Student: How does a helical binder grip a surface where exposed hydrophobic side chains lie among charges and backbone groups that need polar partners?

Tutor: That is the problem posed by this site on the mRNA interferase MazF, from the Bacteroidota/Chlorobiota group. All structures and outcomes here are computed, with no measured affinities behind them.

Student: The target sequence is: MTKGKIILVPFPFDDFSGAKVRPAVCLTNEIGFYNHVVIAFISSQLPPSLEPTDVLIEKKSKDFKPTGLSVDSVIKLHKIVTIPKNLIKRQLGFLSTMQQTEIDKKLKILFDL

The starting binder is: SSSKEIEKILEKIYEIFMKYWEKFAKEFSKKYGVPLEKLLGNFIPEDEDSEEAKELMRLFMEAWALALKEAKQ

Folding the sequences together gives this model.
């Protein structure tokens, strides 16, 4: 089951890092015939101002170590895409219950629920 | 629960995405000769800097943007 896992995926985007893999969070378990997973990308590039649906993950947080991230990061919930599960290079870690609750609240804002 | 409601919305968005993606993927398959089944499984080109790869990624992101917009109506 993939939901709540923080993963590395090989997906090219407008990222100045030059790396071929990107961190992301799985928002769903497997869906459909192709075993796709809906993900949101995670950026280490902290913007001057956060979007209303950005979720900040700070190194100083108690919830940080289980994520497997190495620096302050932002989950970009407005950058949702799907990938086939078999493209996941590895799992870095997982969300805490509090982080999952925050994501759900931000997704409600995104979708006007 | 709120978690179940979010899961249903994401599944709906995924289904809408696949509708748009299938249309775009059919056109891309004809133009560049990539098998359609490969594209529908979210094919990742080995040369991400090629014009083919850039177009594929743009179409993929466009399909997702359309799905998000439609799901909000």
């Amino acid at each position: 089951m993939t939901k709540g896992k923080i993963i590395l995926v090989p997906f090219p985007f407008d990222d100045f890092s030059g790396a071929k893999v990107r961190p992301a969070v799985c928002l769903t378990n497997e869906i459909g015939f192709y075993n796709h997973v809906v993900i949101a990308f995670i950026s280490s590039q902290l913007p001057p101002s956060l979007e209303p649906t950005d979720v900040l993950i700070e190194k100083k947080s108690k919830d940080f170590k289980p994520t497997g991230l190495s620096v302050d990061s932002v989950i970009k919930l407005h950058k949702i895409v799907t990938i086939p599960k078999n493209l996941i290079k590895r799992q870095l870690g997982f969300l805490s219950t509090m982080q999952q609750t925050e994501i759900d609240k931000k997704l409600k804002i995104l979708f006007d629920l | 629960s709120s978690s179940k409601e979010i899961e249903k919305i994401l599944e709906k968005i995924y289904e809408i995405f696949m509708k748009y993606w299938e249309k775009f993927a059919k056109e891309f398959s004809k133009k560049y000769g990539v098998p359609l089944e490969k594209l529908l499984g979210n094919f990742i080109p080995e040369d991400e800097d090629s014009e083919e790869a850039k177009e594929l990624m743009r179409l993929f992101m466009e399909a997702w943007a359309l799905a998000l917009k439609e799901a909000k109506q």

What does I to A at position 9 do?

Tutor: In the binder's first helix, I9 lies against target F111 and L113. The mutation is predicted to strengthen binding, and this mutant becomes the working design. Alanine keeps only F111, while the backbone of binder G41 gains a hydrogen bond to target H36. A smaller side chain may let the helix settle better.

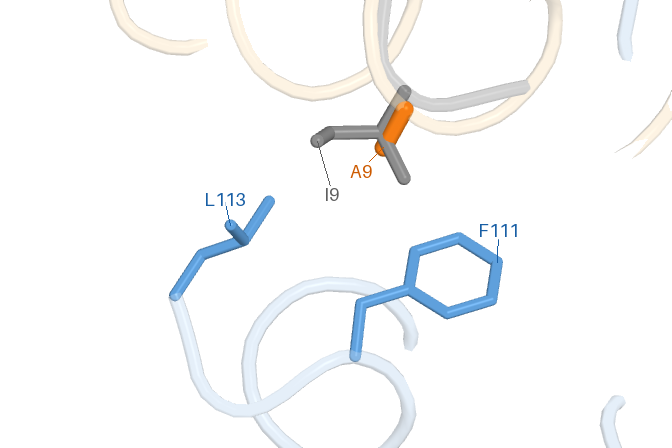
I to A at position 9 beside F111 and L113, with the old side chain gray, the new one orange and target residues blue. Only one of the repeated predictions is pictured each time, with dashes for its possible hydrogen bonds; the text follows the consensus of the predictions, so the two can differ.

Student: And L to S at position 10?

Tutor: Binder L10 covers target L27, T28 and F111. Serine is predicted to weaken binding greatly, and no reliable pose emerges. It is probably too small and polar for this patch, so leucine stays.

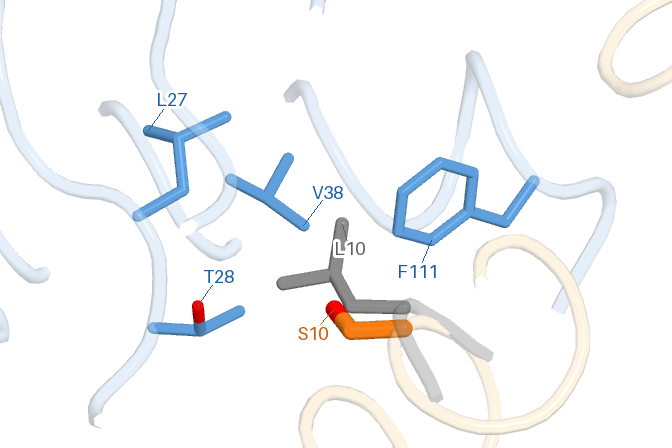
L to S at position 10, with target L27, T28, V38 and F111.

Student: What about L to F at position 40?

Tutor: Binder L40, in the second helix, rests on target Y34. This mutation is predicted to be very harmful. Phenylalanine still meets Y34 and adds a backbone hydrogen bond to target H36, but binder G41 loses its own, and binder F43 leaves target I83 and P84. The ring may displace the neighboring segment.

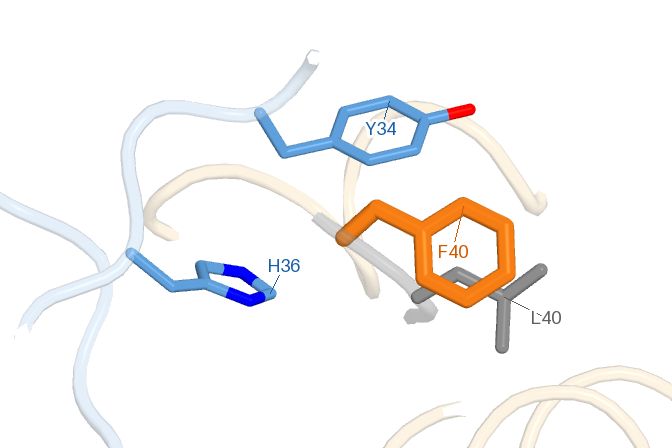
L to F at position 40, with target Y34 and H36.

Student: Suppose we combine F to Y at position 43 with K to L at position 72.

Tutor: The binder's loop residue F43 touches target I83 and P84, and K72 in its third helix touches target L110. Together the mutations are predicted to weaken binding. Tyrosine finds no stable partner, while leucine meets target F111. The added hydroxyl may suit that nonpolar spot poorly, though either change could be responsible.

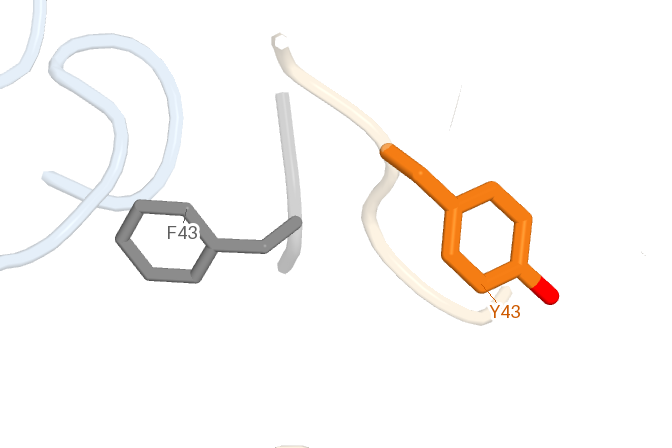
F to Y at position 43, with the old binder laid onto the new pose.

Student: How about L to W at position 10 with K to L at position 54?

Tutor: Binder L10 sits on target L27, T28 and F111, while K54 only grazes target F16. The pair is predicted to be harmful. Tryptophan additionally reaches target V38, I80 and L107, and leucine rests on F16, yet binder G41 and F43 lose their contacts. Extra bulk in one place may pry another loose.

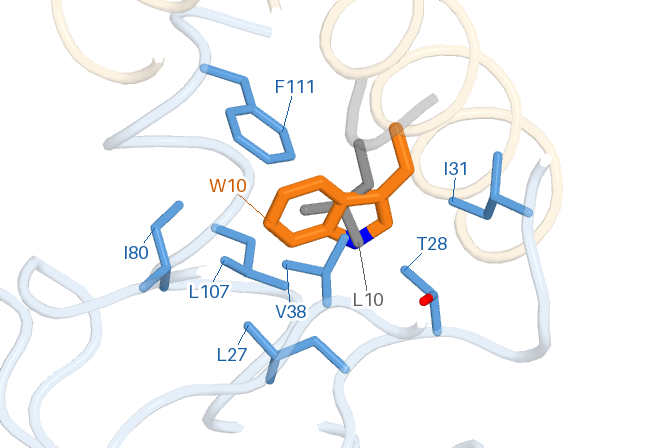
L to W at position 10, with target residues including L27, V38, I80 and F111.

Student: What if N to D at position 42 accompanies F to Y at position 43?

Tutor: Binder N42 brushes target P84, and F43 lies on target I83 and P84. This mutant is predicted to weaken binding. Aspartate settles against P84, but tyrosine again has no lasting contact. That casts suspicion on tyrosine without isolating it.

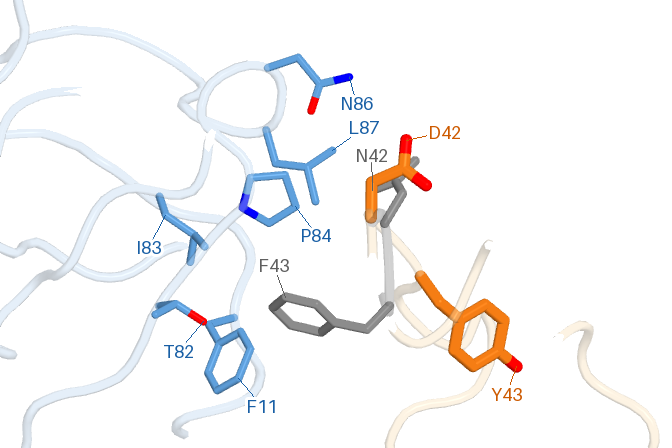
N to D at position 42 and F to Y at position 43, near target I83, P84 and N86.

Student: And W to S at position 64 with L to E at position 68?

Tutor: Binder W64 spans target V38, I80, V81 and T82, whereas L68 skims target I80 and F111. The combination is predicted to be helpful, and both mutations join the working design. Serine touches V81 and hydrogen bonds to the T82 backbone, and glutamate lies against I80. The pose shifts, releasing binder F43 and letting the backbone of binder N42 bond to target N86. Trading bulk for a polar partner to the target strand plausibly helps, but neither mutation appears alone.

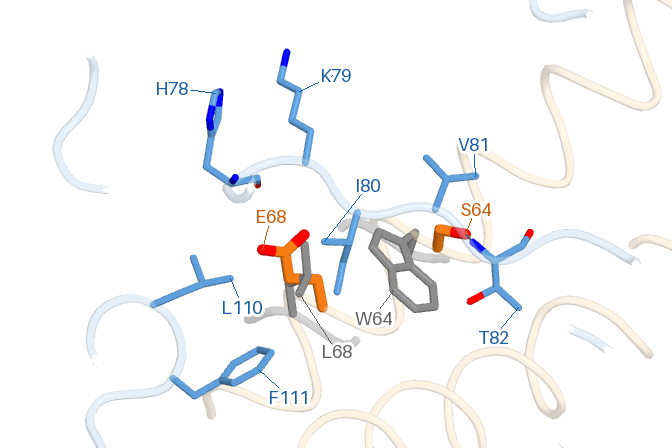
W to S at position 64 and L to E at position 68, near target I80, V81 and T82.

Student: From there, what do L to Y at position 40 and S to V at position 64 do?

Tutor: Binder L40 contacts target Y34, while S64 contacts target V81 and bonds to the T82 backbone. The change is predicted to weaken binding. The new residues keep Y34 and V81, but the pose moves and binder Y14 loses its hydrogen bond to target H36. Valine's side chain cannot bond to T82, which may contribute.

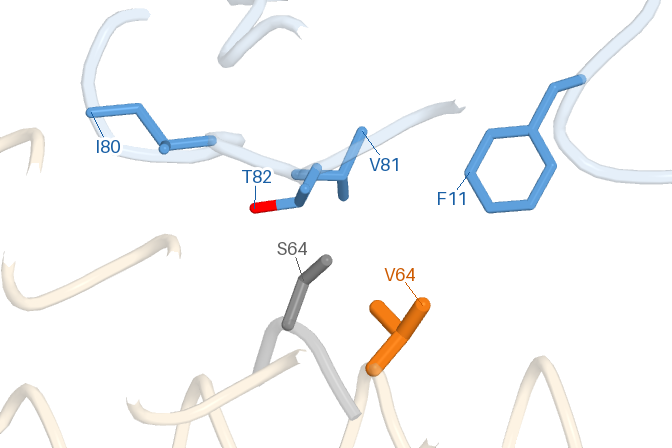
S to V at position 64, with target F11, I80, V81 and T82.

Student: What of M to H at position 18 with E to P at position 48?

Tutor: Binder M18 leans on target Y34, and E48, in the binder's loop, now forms a salt bridge with target K89. This pairing is predicted to be harmful. Histidine retains Y34, but proline has no consistent contact, so the missing charge pair is a likely cost.

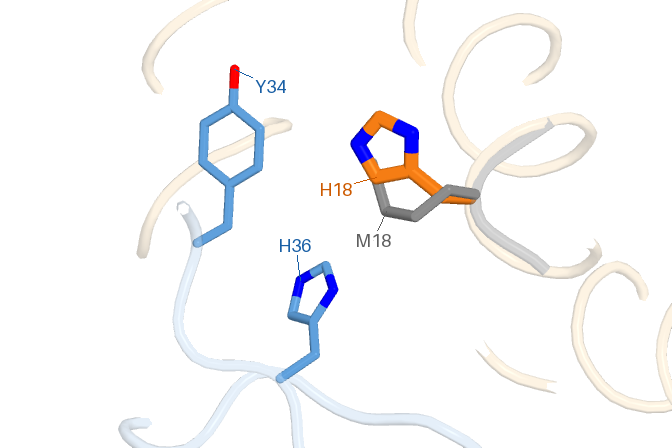
M to H at position 18, with target Y34 and H36.

Student: Take I to E at position 6 with M to L at position 61.

Tutor: Binder I6 lies along target D104, L107 and K108, and M61 nestles among target F11, F13 and V81. The double mutation is predicted to weaken binding severely, leaving no trustworthy pose. Glutamate near D104 could be repelled, or branched leucine could fit poorly; the effects cannot be separated.

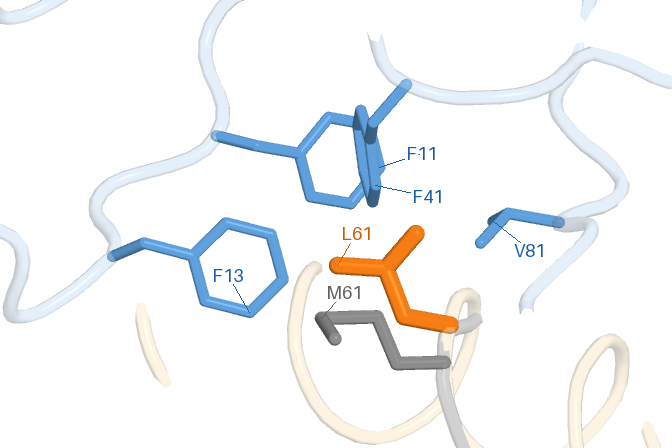
M to L at position 61, laid onto the earlier pose beside target F11, F13, F41 and V81.

Student: What does E to Y at position 48 do alone?

Tutor: Binder E48 pairs with target K89. Replacing it is predicted to be harmful. Tyrosine reaches target P10 instead, which apparently does not repay the lost salt bridge.

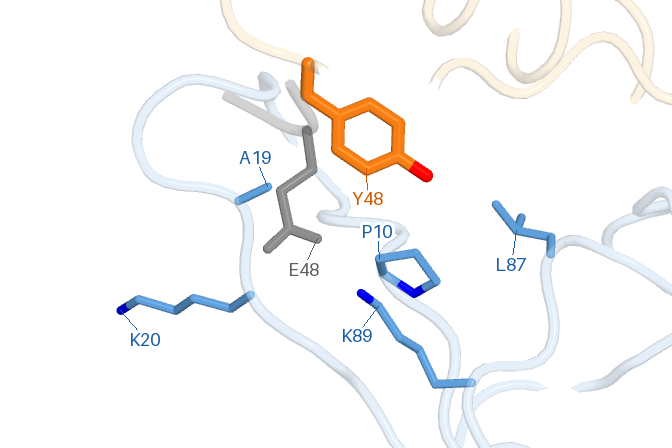
E to Y at position 48, with target residues including P10 and K89.

Student: And W to F at position 21 with F to R at position 60?

Tutor: Binder W21 hardly reaches target H36, while F60 covers target P84 and L87. This mutant is predicted to strengthen binding and becomes the working design. Phenylalanine has no regular partner, arginine keeps P84, and binder E37 gains packing against target Y34, while binder Y14 loses its hydrogen bond to H36. These contacts do not readily explain the gain.

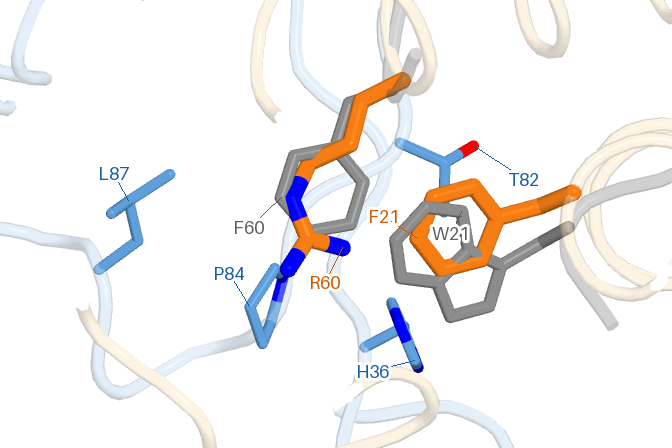
W to F at position 21 and F to R at position 60, with target H36, T82, P84 and L87.

Student: How do K to R at position 54 and S to N at position 64 fare?

Tutor: Binder K54 now touches target P12, and S64 engages target V81 and the T82 backbone. The pair is predicted to be harmless, without an advantage, so the working design stays. Arginine loses P12, but asparagine preserves both of serine's interactions, suggesting that another small hydrogen bonding residue can serve.

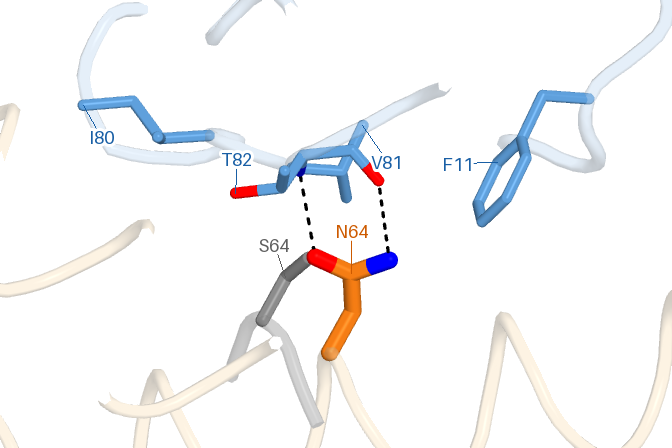
S to N at position 64, with target F11, I80, V81 and T82.

Student: Consider F to K at position 17 with M to F at position 61.

Tutor: Binder F17 rests on target T82, and M61 on target F11, F13 and V81. Making both changes is predicted to weaken binding. Lysine keeps T82 and bonds to its backbone, and phenylalanine adds target P12 and F41. However, target Y34 loses its packing with binder M18 and its hydrogen bond with binder E37, perhaps outweighing those gains.

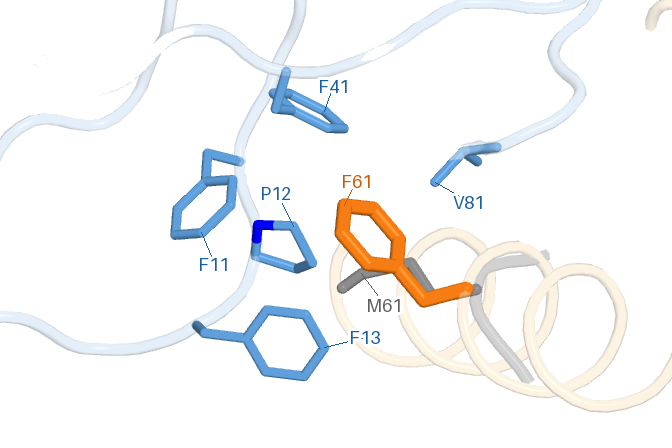
M to F at position 61, with target F11, P12, F13, F41 and V81.

Student: What about E to H at position 68?

Tutor: Binder E68 now sits against target H78. The mutation is predicted to leave binding about the same and is not kept. Histidine meets target I80 and L110 instead, so a negative charge seems unnecessary here.

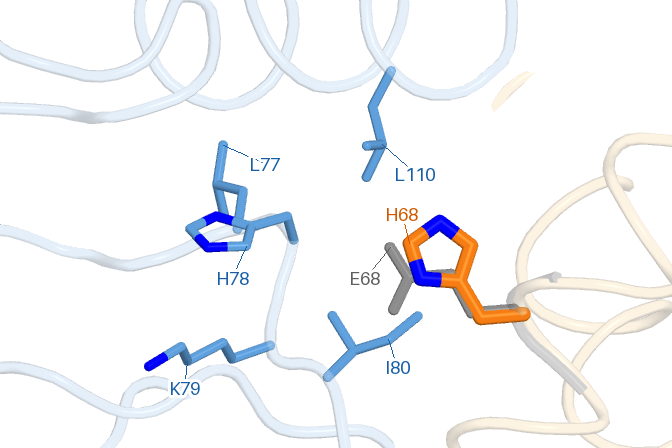
E to H at position 68, near target H78, I80 and L110.

Student: And A to L at position 9 with S to V at position 64?

Tutor: Binder A9 touches target F111, while S64 holds target V81 and the T82 backbone. This combination is predicted to be very harmful. Leucine adds target L113, and valine adds target I80 but forfeits the hydrogen bond. Both may cost something, given the earlier mutants at these positions.

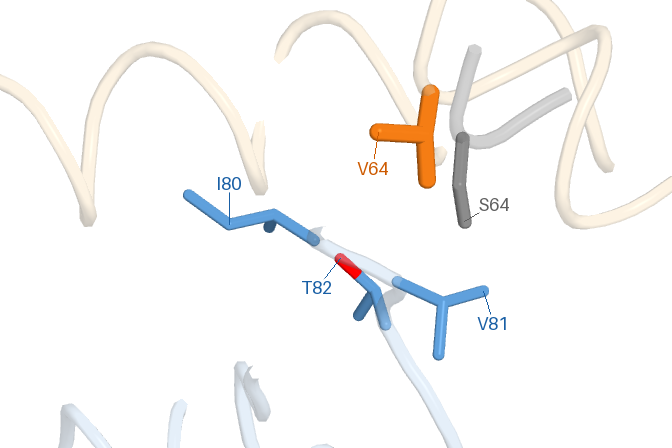
S to V at position 64, with target I80, V81 and T82.

Student: What happens with K to I at position 72?

Tutor: Binder K72 lies on target L110. Isoleucine is predicted to be neutral, so lysine remains. The new side chain also reaches target F111, but added packing near the binder's end seems to matter little.

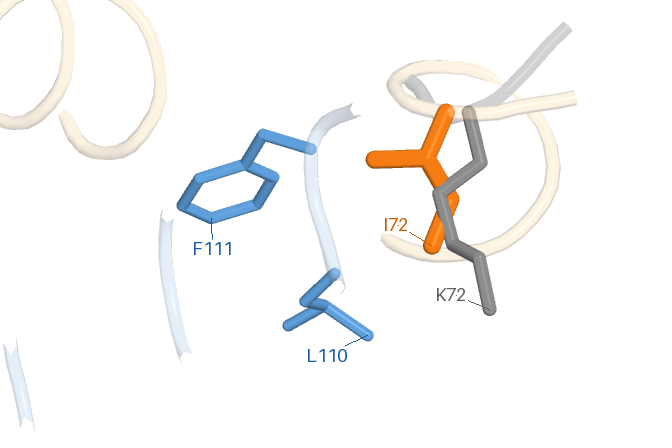
K to I at position 72, with target L110 and F111.

Student: And E to A at position 5?

Tutor: Binder E5 makes only glancing contact with target L113. The swap is predicted to make little difference and is not adopted. Alanine is similarly distant, as expected of a peripheral position.

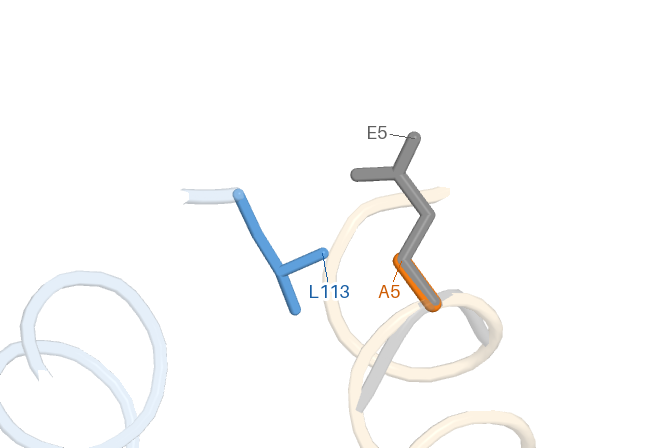
E to A at position 5, with target L113.

Student: What about G to I at position 41 with N to T at position 42?

Tutor: Binder G41 lightly touches target Y34, P84 and N86, and the backbone of binder N42 bonds to N86. These mutations are predicted to weaken binding sharply, with no dependable pose. Branched side chains may crowd the site or distort the end of the second helix, though neither is examined alone.

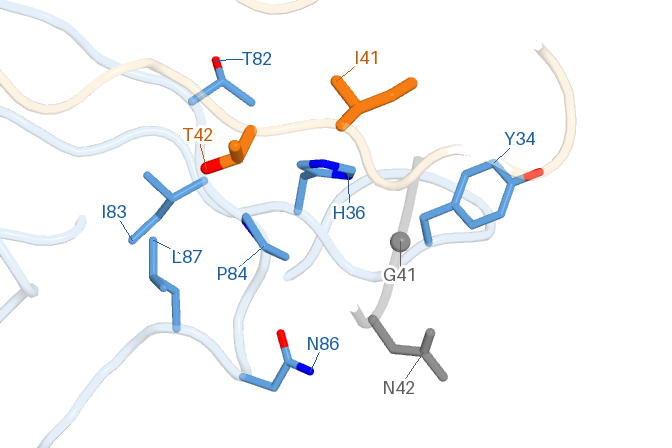
G to I at position 41 and N to T at position 42, laid onto the earlier pose near target Y34, P84 and N86.

Student: Which design ranks highest overall?

Tutor: The one with A9, F21, R60, S64 and E68, a set predicted to strengthen binding greatly over the start, with a confidently modelled interface. Its sequence is: SSSKEIEKALEKIYEIFMKYFEKFAKEFSKKYGVPLEKLLGNFIPEDEDSEEAKELMRLRMEASALAEKEAKQ

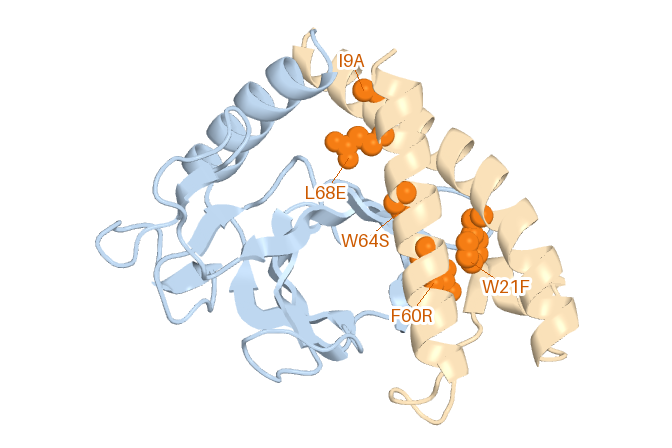
The whole final complex, with the target pale blue, the binder pale orange and side chains that differ from the start as orange spheres.

Student: So what does this target want from a binder?

Tutor: The predictions favor hydrophobic residues of the appropriate size along the first helix: a small alanine at 9 against target F111, leucine at 10 against target L27, T28 and F111, and probably isoleucine at 6. Binder Y14 and F17 cover target T82, while binder M18, E37 and L40 surround target Y34, and binder M61 meets target F11 and F13.

Among polar interactions, they favor glutamate at 48 opposite target K89 and, judging from paired mutations, a small side chain at 64 that bonds to the target's T82 backbone. Binder positions 5, 68 and 72 look tolerant. The predictions argue against serine at 10, larger residues at 9 and aromatics at 40, and less directly against tryptophan at 10, valine at 64 and replacing binder G41 and N42 together. More contact at one position often comes with losses elsewhere, so they favor the side chain that lets the whole interface fit.